# A nanobody against the G domain of GTPase Der

The binder covers a patch of helices and adjoining loops on the EngA-type G domain of GTPase Der from Caldicellulosiruptor saccharolyticus, where exposed tyrosines sit among charged side chains. All structures and binding effects here are computed rather than measured.

Target sequence: PTVAIVGRPNVGKSTLFNRLIGERRAIVDDTPGITRDRIVGETEWRGITFNVIDTGGIEPYSEDIILKQMRRQAQFAIDMSDVIIFMVDGKTGLTDADREVANMLRVSKKPIVLAVNKIDNISEQPIIYEFYELGLSDPIPMSAEHGSGVGDVLDAVVSYFDKVG

Starting nanobody: QVQLVETGGGLVQAGGSLRLSCAASGNIGGVLLNGWYRQAPGKQRELVAAISGTGKIFYADSVQGRFTISRDNAKNAVYLQMNSLTPEDTAVYFCNAIVGEDDSPLEPLKYWGQGTQVTVSS

The two are predicted to dock like this:
């Protein structure tokens, strides 16, 4: 099974990816004309092995570019993965770009794990409630930096593998 | 044309209990989240408790252990049992619903009730 992580720049995608993969990385062959920024890593959770695909991207300076990148990441994840982790920023809150990407993900019918990153106190953050507005799975609070909640995200991810297989 | 109506508010002495009810008029579709908020005079509206469509429950720290949220899907009603009330619980209480449907590309809709006053005397 293959899992992709989608989200705004600086939402914590690379931090989560590195936490899951560590040093067990492999570079995916690039499509001609595309920068070499897609990395596949193998990881394991509760005895289940799966691949994580980095969706790539650059640090954009404008919201127009951010939305375009997020749409590209989302379409790639829809096309290439079995389960998508949609990562949103718990400190910034819900953005218009998140809403537009959520619309794409809802239409795709792919299994979606909605992860709310940058949550300092998982039990105390009413901001999590706002993310139910995306109409995806139940939002799961986490901190990629500290590792809290990552297990809950992975539990949800692996729970979908039986449904896709 | 869904409307949420809160009932059960009133005046109660400290240490007492109240049960708030929130009923939906009409067919509200697929509920993603029900919530209870409160707003005391001069303060911002704050989330008190929430229950998701899958049964996940949240409580604010200030009410944990004293308040219990529940939902009756057959009646399209959400309840907030409030025990061990203190004057700091005095506020207008609002119910909220986020509603969507499976397989729909449309963004979920948000509904708010008009609020019910809870006053806790010392």
């Amino acid at each position: 099974p293959t899992v992709a992580i989608v989200g705004r720049p600086n939402v914590g995608k690379s931090t989560l990816f590195n936490r899951l993969i560590g040093e067990r990385r492999a570079i995916v062959d690039d499509t001609p004309g595309i920068t070499r920024d897609r990395i596949v890593g193998e990881t394991e959770w509760r005895g289940i092995t799966f691949n994580v695909i980095d969706t790539g991207g650059i640090e954009p300076y404008s919201e127009d570019i951010i939305l375009k990148q997020m749409r590209r990441q989302a379409q790639f994840a829809i096309d290439m993965s079995d389960v998508i982790i949609f990562m949103v920023d718990g400190k910034t809150g819900l953005t218009d770009a998140d809403r537009e990407v959520a619309n794409m993900l809802r239409v795709s019918k792919k299994p979606i794990v909605l992860a709310v990153n940058k949550i300092d106190n998982i039990s105390e953050q009413p901001i999590i409630y706002e993310f139910y507005e995306l109409g995806l799975s139940d939002p799961i609070p986490m901190s990629a930096e500290h590792g809290s909640g990552v297990g809950d995200v992975l539990d949800a991810v692996v729970s979908y593998f039986d449904k896709v297989g | 044309q869904v409307q949420l109506v809160e009932t059960g508010g009133g005046l109660v002495q400290a240490g007492g209990s109240l049960r708030l009810s929130c009923a939906a008029s009409g067919n509200i579709g697929g509920v993603l989240l029900n919530g209870w908020y409160r707003q005391a005079p001069g303060k911002q509206r704050e989330l008190v408790a929430a229950i998701s469509g899958t049964g996940k429950i949240f409580y604010a720290d200030s009410v944990q252990g004293r308040f219990t949220i529940s939902r009756d899907n057959a009646k399209n009603a959400v309840y907030l049992q409030m025990n061990s009330l203190t004057p700091e619980d005095t506020a207008v209480y609002f119910c909220n619903a986020i509603v969507g449907e499976d397989d729909s590309p449309l963004e979920p809709l948000k509904y708010w009730g008009q609020g019910t006053q809870v006053t806790v005397s010392s």

Numbering runs sequentially along each chain, not by an antibody scheme. Swapped residues belong to the binder, and the partners they touch belong to the target. Each design is built on and compared with the incumbent, the best design so far.

## 1. L33F + I98T + D103N + P108R

Leu33 in CDR1 rests against Tyr129 and Tyr132. In CDR3, Ile98 meets Tyr132 and Glu133, Asp103 grazes Lys109, and Pro108 covers Glu133, Leu134 and Gly135. The predicted effect on binding is unfavorable. No reliable pose emerges, perhaps because nonpolar contacts give way to polar groups.

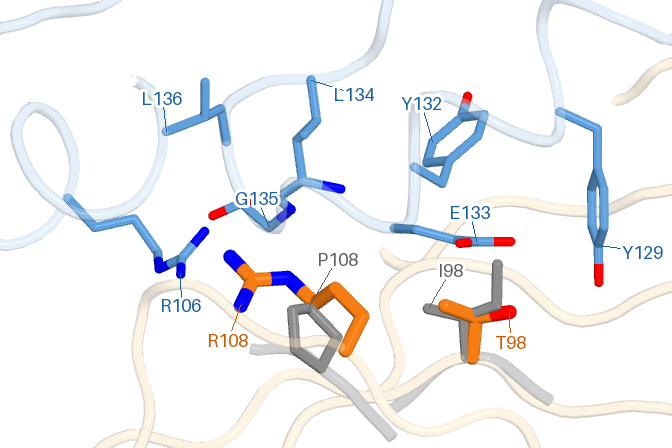
P108R and I98T overlaid on the earlier pose near Tyr132 and Glu133, with old side chains gray, new ones orange and target residues blue. Only one of the repeated predictions is pictured each time, with dashes for its possible hydrogen bonds; the text counts only contacts that most of the models share.

## 2. S52F + T54Y

In CDR2, Ser52 lies against Tyr132 and Thr54 hydrogen-bonds to Asp138. Predicted recognition is much poorer in this variant. Its placement is uncertain; the rings may not fit where small hydroxyl side chains did.

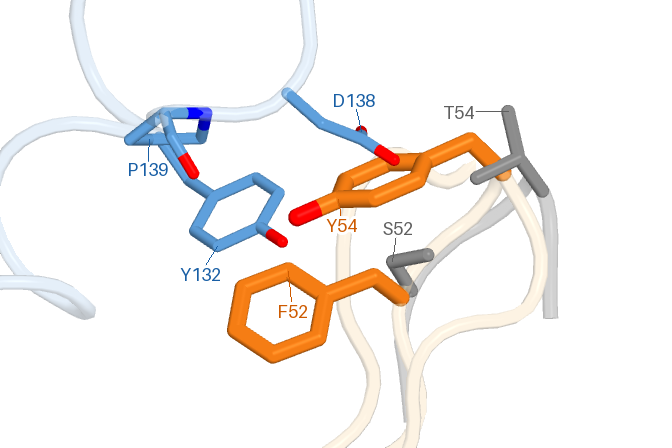
S52F and T54Y overlaid on the earlier pose near Tyr132 and Asp138.

## 3. L33G + L106G

Leu33 contacts Tyr129 and Tyr132, while CDR3's Leu106 only brushes the target's Arg106. Grafting these swaps onto the incumbent greatly improves its predicted grip, and both carry forward.

The binder's backbone now hydrogen-bonds to Tyr129 at Gly33, Asn34 and Gly35, and its Ala50 settles against that ring. Gly106 makes a backbone hydrogen bond to Arg106. Removing Leu33 probably lets the tyrosine reach the main chain, though neither swap is tested alone.

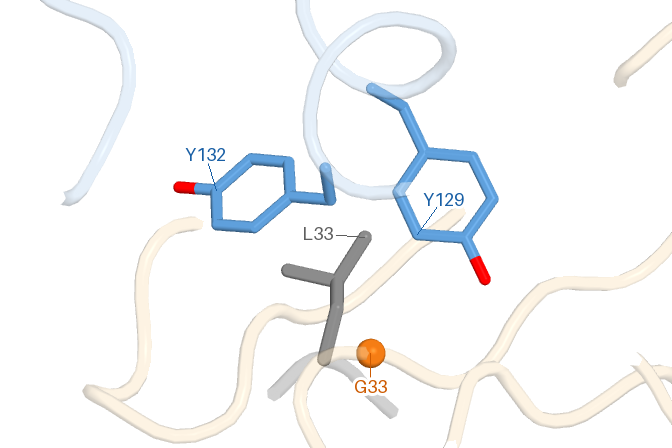
L33G beside Tyr129 and Tyr132.

## 4. L32I + N34I + G106R + P108H

Leu32 skims Tyr132 and Gly135, the backbones of Asn34 and Gly106 bond to Tyr129 and Arg106 respectively, and Pro108 covers Glu133 through Gly135. With these swaps, recognition is expected to deteriorate sharply. No dependable pose remains. The new arginine may repel the target's Arg106, and branched isoleucines may distort CDR1.

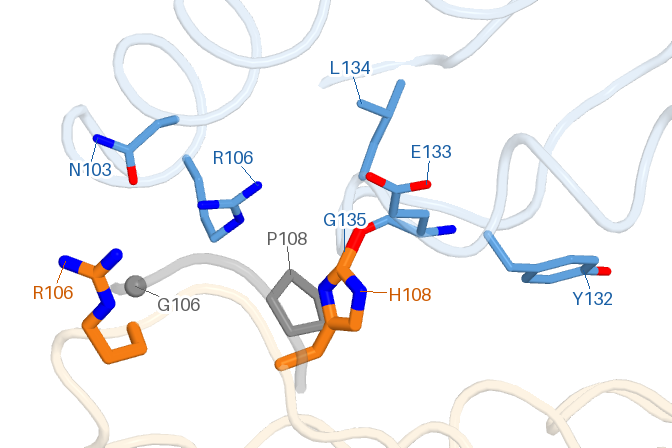
P108H and G106R near the target's Arg106 and Glu133.

## 5. S52I + K56R

Ser52 adjoins Tyr132, and Lys56 lightly touches Glu124, Tyr132 and Pro139. The computed effect is strongly unfavorable, with no convincing pose. K56R preserves the charge, so crowding by Ile52 is the likelier, though unproven, cause.

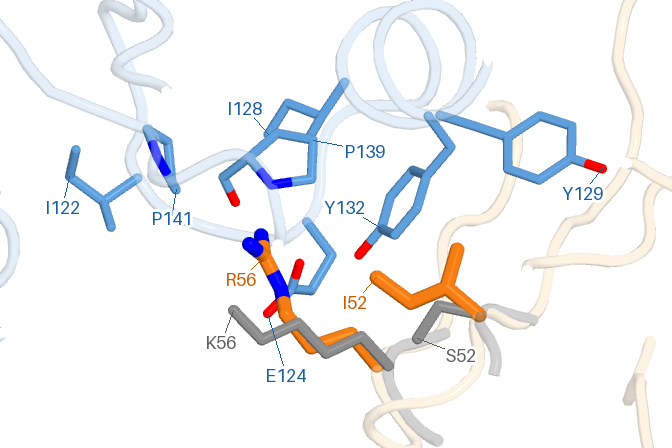
S52I and K56R overlaid on the earlier pose near Glu124 and Tyr132.

## 6. N34D + A50E + P105G + P108L

Asn34 and Ala50 engage Tyr129, Pro105's backbone bonds to Arg106, and Pro108 lies over Glu133 through Gly135. Predicted recognition is about the same in this variant, and the incumbent stays.

The binder, however, sits elsewhere. Glu50 contacts Pro60, Tyr61 and Ile65 and hydrogen-bonds to Tyr61's backbone and Ser62. Leu108 bonds backbone to backbone with Asp37 and touches Gln69 and Arg72. Gly105 grazes Arg72, and Asp34 has no lasting partner. The tie therefore does not show that the original site tolerates these swaps.

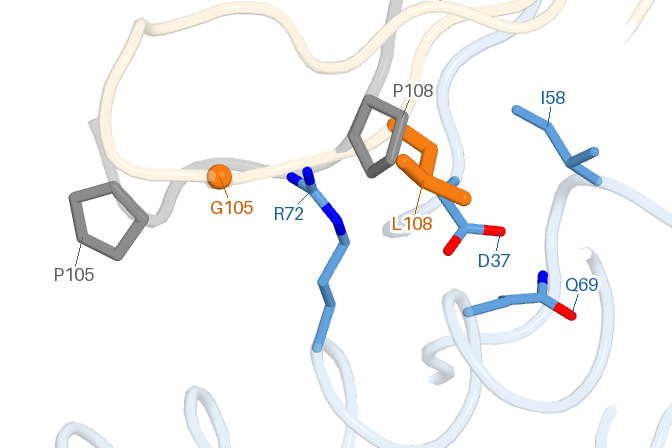
P108L and P105G near Asp37, Gln69 and Arg72, with the old binder overlaid on the new pose.

## 7. A50I + T54Y + I98K + P108Y

Ala50 touches Tyr129, Thr54 bonds to Asp138, Ile98 spans Tyr129, Tyr132 and Glu133, and Pro108 covers Glu133 through Gly135. Adding these swaps greatly loosens the incumbent's modelled grip. The pose is unresolved; extra bulk and a charge beside the tyrosines could both contribute.

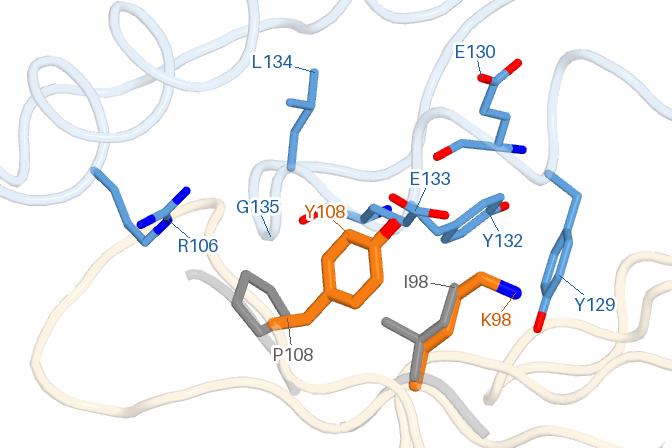
P108Y and I98K overlaid on the earlier pose near Tyr132 and Glu133.

## 8. G35W + A50V + S52L + P105E

Gly35 and Ala50 meet Tyr129, Ser52 meets Tyr132, and Pro105 bonds to Arg106. Should these swaps be made, predicted recognition will fall steeply. No trustworthy pose appears, plausibly because larger side chains fill the space the tyrosines need.

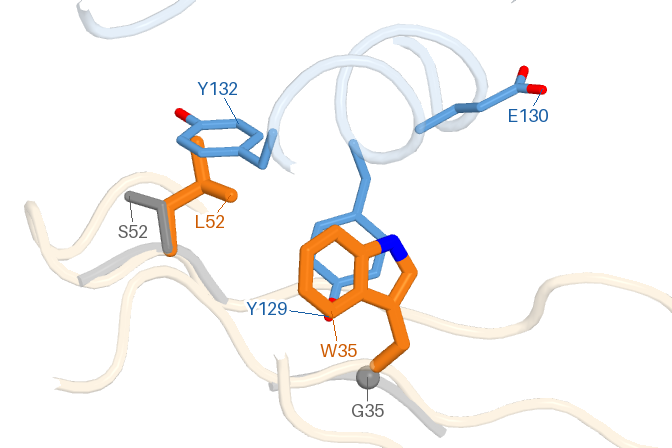
S52L and G35W overlaid on the earlier pose near Tyr129 and Tyr132.

## 9. F58N + Y59N + P105W + E107K

In CDR2, Phe58 lies across Glu124, Ile128 and Tyr132, and Tyr59 brushes Glu124 and Pro126. Pro105 bonds to Arg106, and Glu107 forms a salt bridge with Arg99. The predicted effect is strongly unfavorable, leaving the placement uncertain. Lost aromatic packing and a lysine facing Arg99 are both plausible causes.

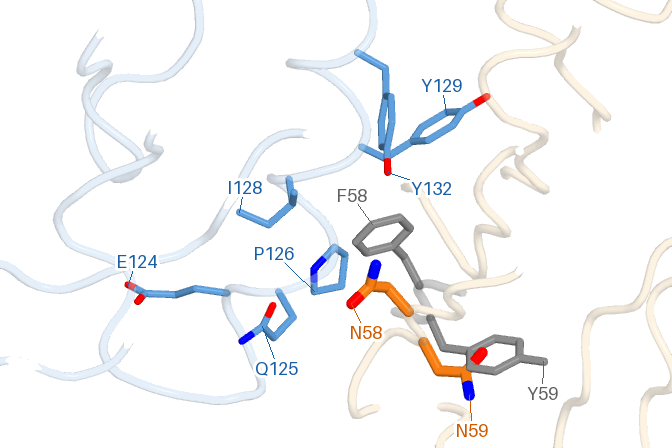
F58N and Y59N near Glu124, Ile128 and Tyr132.

## 10. G100Q + S104G + P105L + E107P

In CDR3, Gly100 and Ser104 have no consistent partners, Pro105 bonds to Arg106, and Glu107 pairs with Arg99. Predicted recognition is better in this variant, which becomes the incumbent with all four swaps.

Gln100 hydrogen-bonds to Gly135's backbone. Leu105 keeps the backbone bond to Arg106 and adds packing against Lys109. Gly104 grazes Arg106, and Pro107 brushes Asn103 and Arg106. The Arg99 salt bridge disappears, but so does a like-charge approach between Arg99 and the binder's Lys110. Together, the gains apparently outweigh the lost bridge.

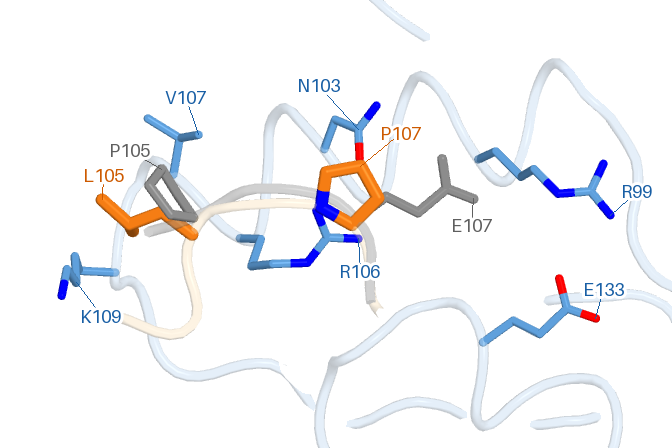
P105L and E107P near Arg99, Arg106 and Lys109.

## 11. V99L + L109E

Neither Val99 nor Leu109 in CDR3 holds a contact. Grafting these swaps leaves the predicted grip essentially unchanged, and they are not kept. The new side chains also find no partner, which probably explains the tie, although the binder's Gly33 loses its bond to Tyr129.

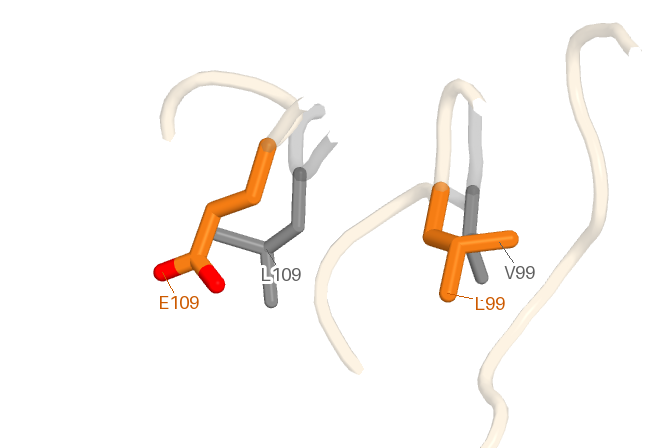
V99L and L109E, with no target residue near enough to draw.

## 12. A50L + F58E + Q100H + L105W

Ala50 touches Tyr129, and Phe58 spans Glu124, Gln125, Ile128 and Tyr132. Gln100 bonds to Gly135, while Leu105 engages Arg106 and Lys109. With these swaps, recognition is expected to worsen greatly. No clear pose forms. Glu58 would put an acid beside Glu124, and Leu50 may crowd Tyr129.

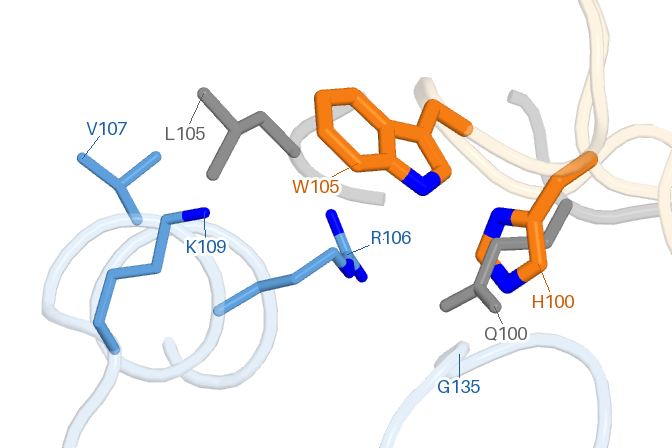
L105W and Q100H overlaid on the earlier pose near Lys109 and Gly135.

## 13. I57R + F58H + G104D + P108L

Ile57 grazes Glu124 beside Phe58's broad contact, Gly104 grazes Arg106, and Pro108 covers Glu133 through Gly135. The computed effect is strongly unfavorable, and the pose is undetermined. Histidine may be too polar to replace Phe58, while CDR3 may need its glycine and proline for shape.

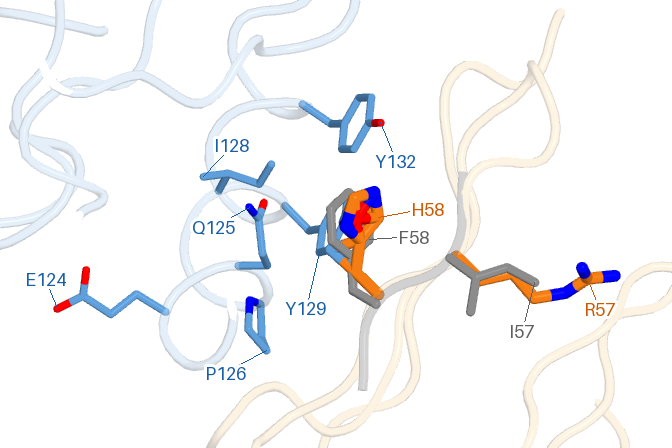
F58H and I57R near Glu124, Ile128 and Tyr132.

## 14. N34D + G35R + S52A + Y59F

Asn34 and Gly35 bond to Tyr129 through their backbones, Ser52 adjoins Tyr132, and Tyr59 skims Glu124 and Pro126. Modelled recognition is far poorer in this variant, which has no reliable pose. The CDR2 swaps merely remove hydroxyls, so suspicion falls mainly on the new charges beside Tyr129.

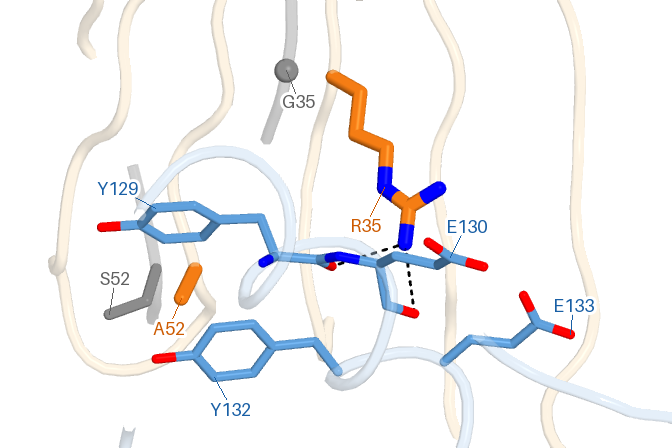
G35R and S52A near Tyr129 and Tyr132.

## 15. E101D + D102E

Glu101 and Asp102 in CDR3 have no stable target partners. Exchanging them leaves the predicted grip about level, and the incumbent stands. Both stay acidic and unengaged, so their length probably matters little.

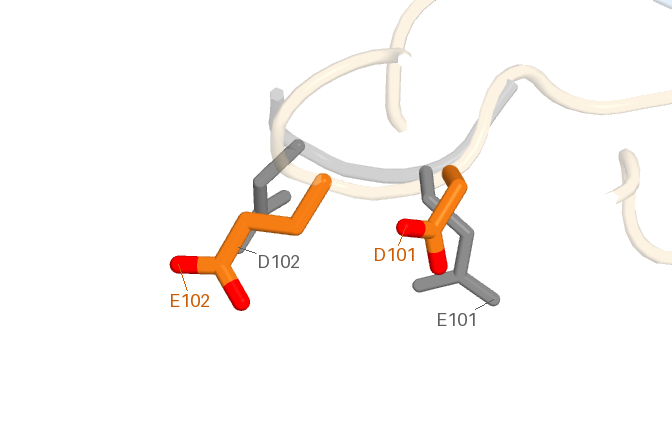
E101D and D102E, with no target residue within drawing range.

## 16. G106I + P107A + P108F + K110A

Gly106 now only brushes Arg106, Pro107 skims Asn103 and Arg106, Pro108 covers Glu133 through Gly135, and Lys110 forms a salt bridge with Glu133. Should these swaps be made, computed recognition will deteriorate severely. No credible pose remains. The bridging charge is gone, and replacing glycine and prolines probably reshapes the loop.

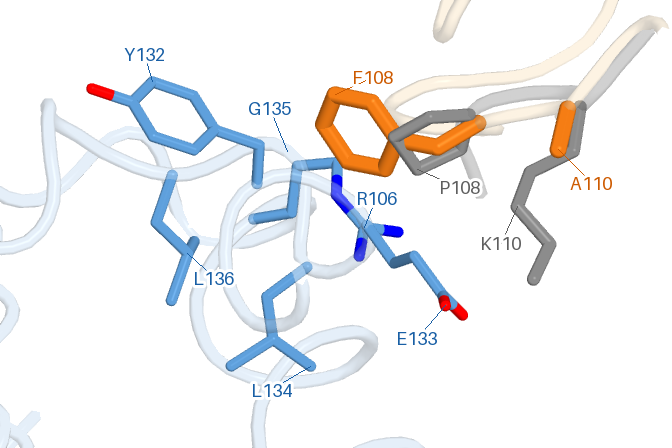
P108F and K110A overlaid on the earlier pose near Glu133 and Leu134.

## 17. F58T + G104E + L105A + P108K

Phe58 contacts the Ile128 region, Gly104 grazes Arg106, Leu105 engages Arg106 and Lys109, and Pro108 lies over Glu133 through Gly135. The predicted effect is strongly unfavorable. The binder cannot be placed with confidence, possibly because much of its nonpolar contact surface is removed.

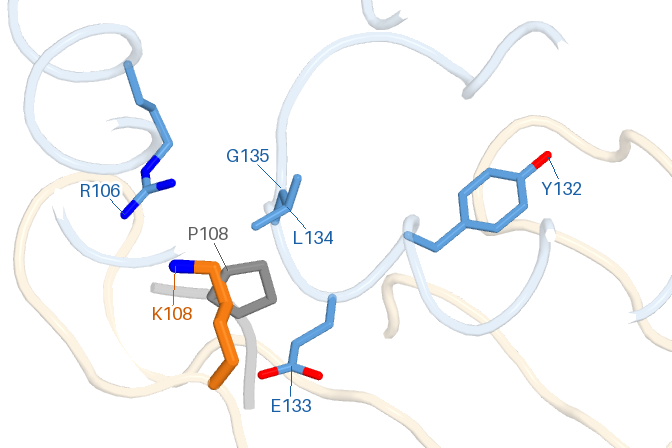
P108K near Glu133, Leu134 and Gly135.

## 18. A50S + F58I + N96L + P107Q

Ala50 touches Tyr129, CDR3's Asn96 hydrogen-bonds to it, Phe58 spans the Ile128 region, and Pro107 brushes Asn103 and Arg106. Predicted recognition is much weaker in this variant, whose pose is unsettled. Leucine cannot reproduce asparagine's side-chain hydrogen bonding, and isoleucine lacks phenylalanine's flat face; either could matter.

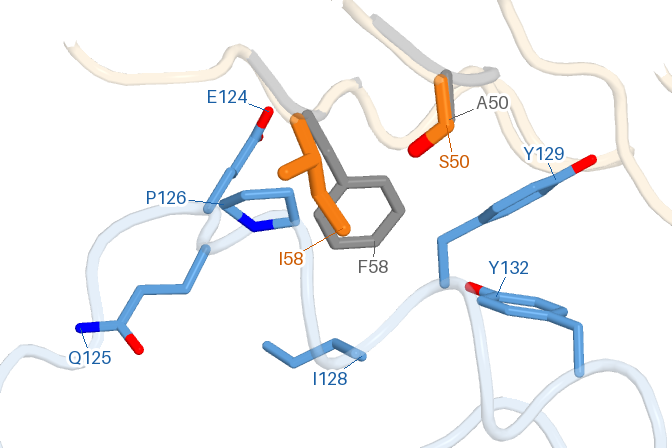
F58I and A50S overlaid on the earlier pose near Ile128, Tyr129 and Tyr132.

## The resulting binder

Design 10 is the best overall, carrying L33G + G100Q + S104G + P105L + L106G + E107P. It is predicted to bind far better than the start, with moderate confidence in the interface.

Final nanobody: QVQLVETGGGLVQAGGSLRLSCAASGNIGGVLGNGWYRQAPGKQRELVAAISGTGKIFYADSVQGRFTISRDNAKNAVYLQMNSLTPEDTAVYFCNAIVQEDDGLGPPLKYWGQGTQVTVSS

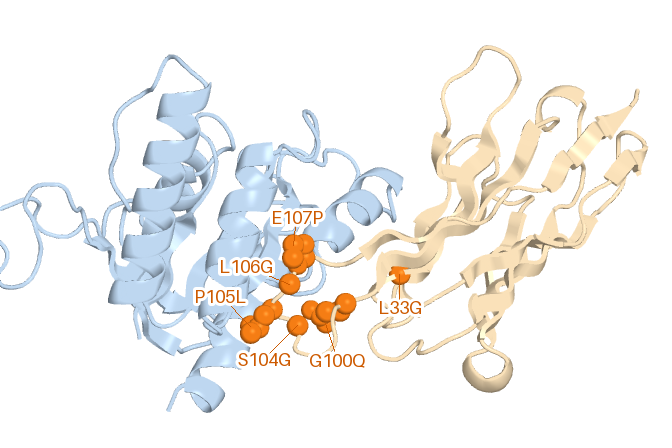
The final complex, with target pale blue, binder pale orange and changed side chains as orange spheres.

## What this target wants

The predictions favor room around the target's Tyr129. The binder's Gly33, Asn34 and Gly35 offer it backbone hydrogen bonds, Asn96 adds another bond, and Ala50, Ile98 and framework residues Tyr37 and Leu47 surround the ring. The target's Tyr132 is met by the binder's small Ser52, aromatic Phe58 and aliphatic Ile98, while nearby Thr54 bonds to the target's Asp138.

In CDR3, they favor compact Pro108 over the target's Glu133 through Gly135, positive Lys110 for Glu133, polar Gln100 for Gly135's backbone, and Leu105 alongside Arg106 and Lys109. Glycines at binder positions 104 and 106 and proline at 107 may shape this loop, while positions 99, 101, 102 and 109 appear tolerant.

The predictions argue against bulk or charge at binder positions 33 to 35, 50 and 52, and against replacing Phe58 or Pro108. Because every swap comes in a group, these preferences are inferences rather than isolated effects.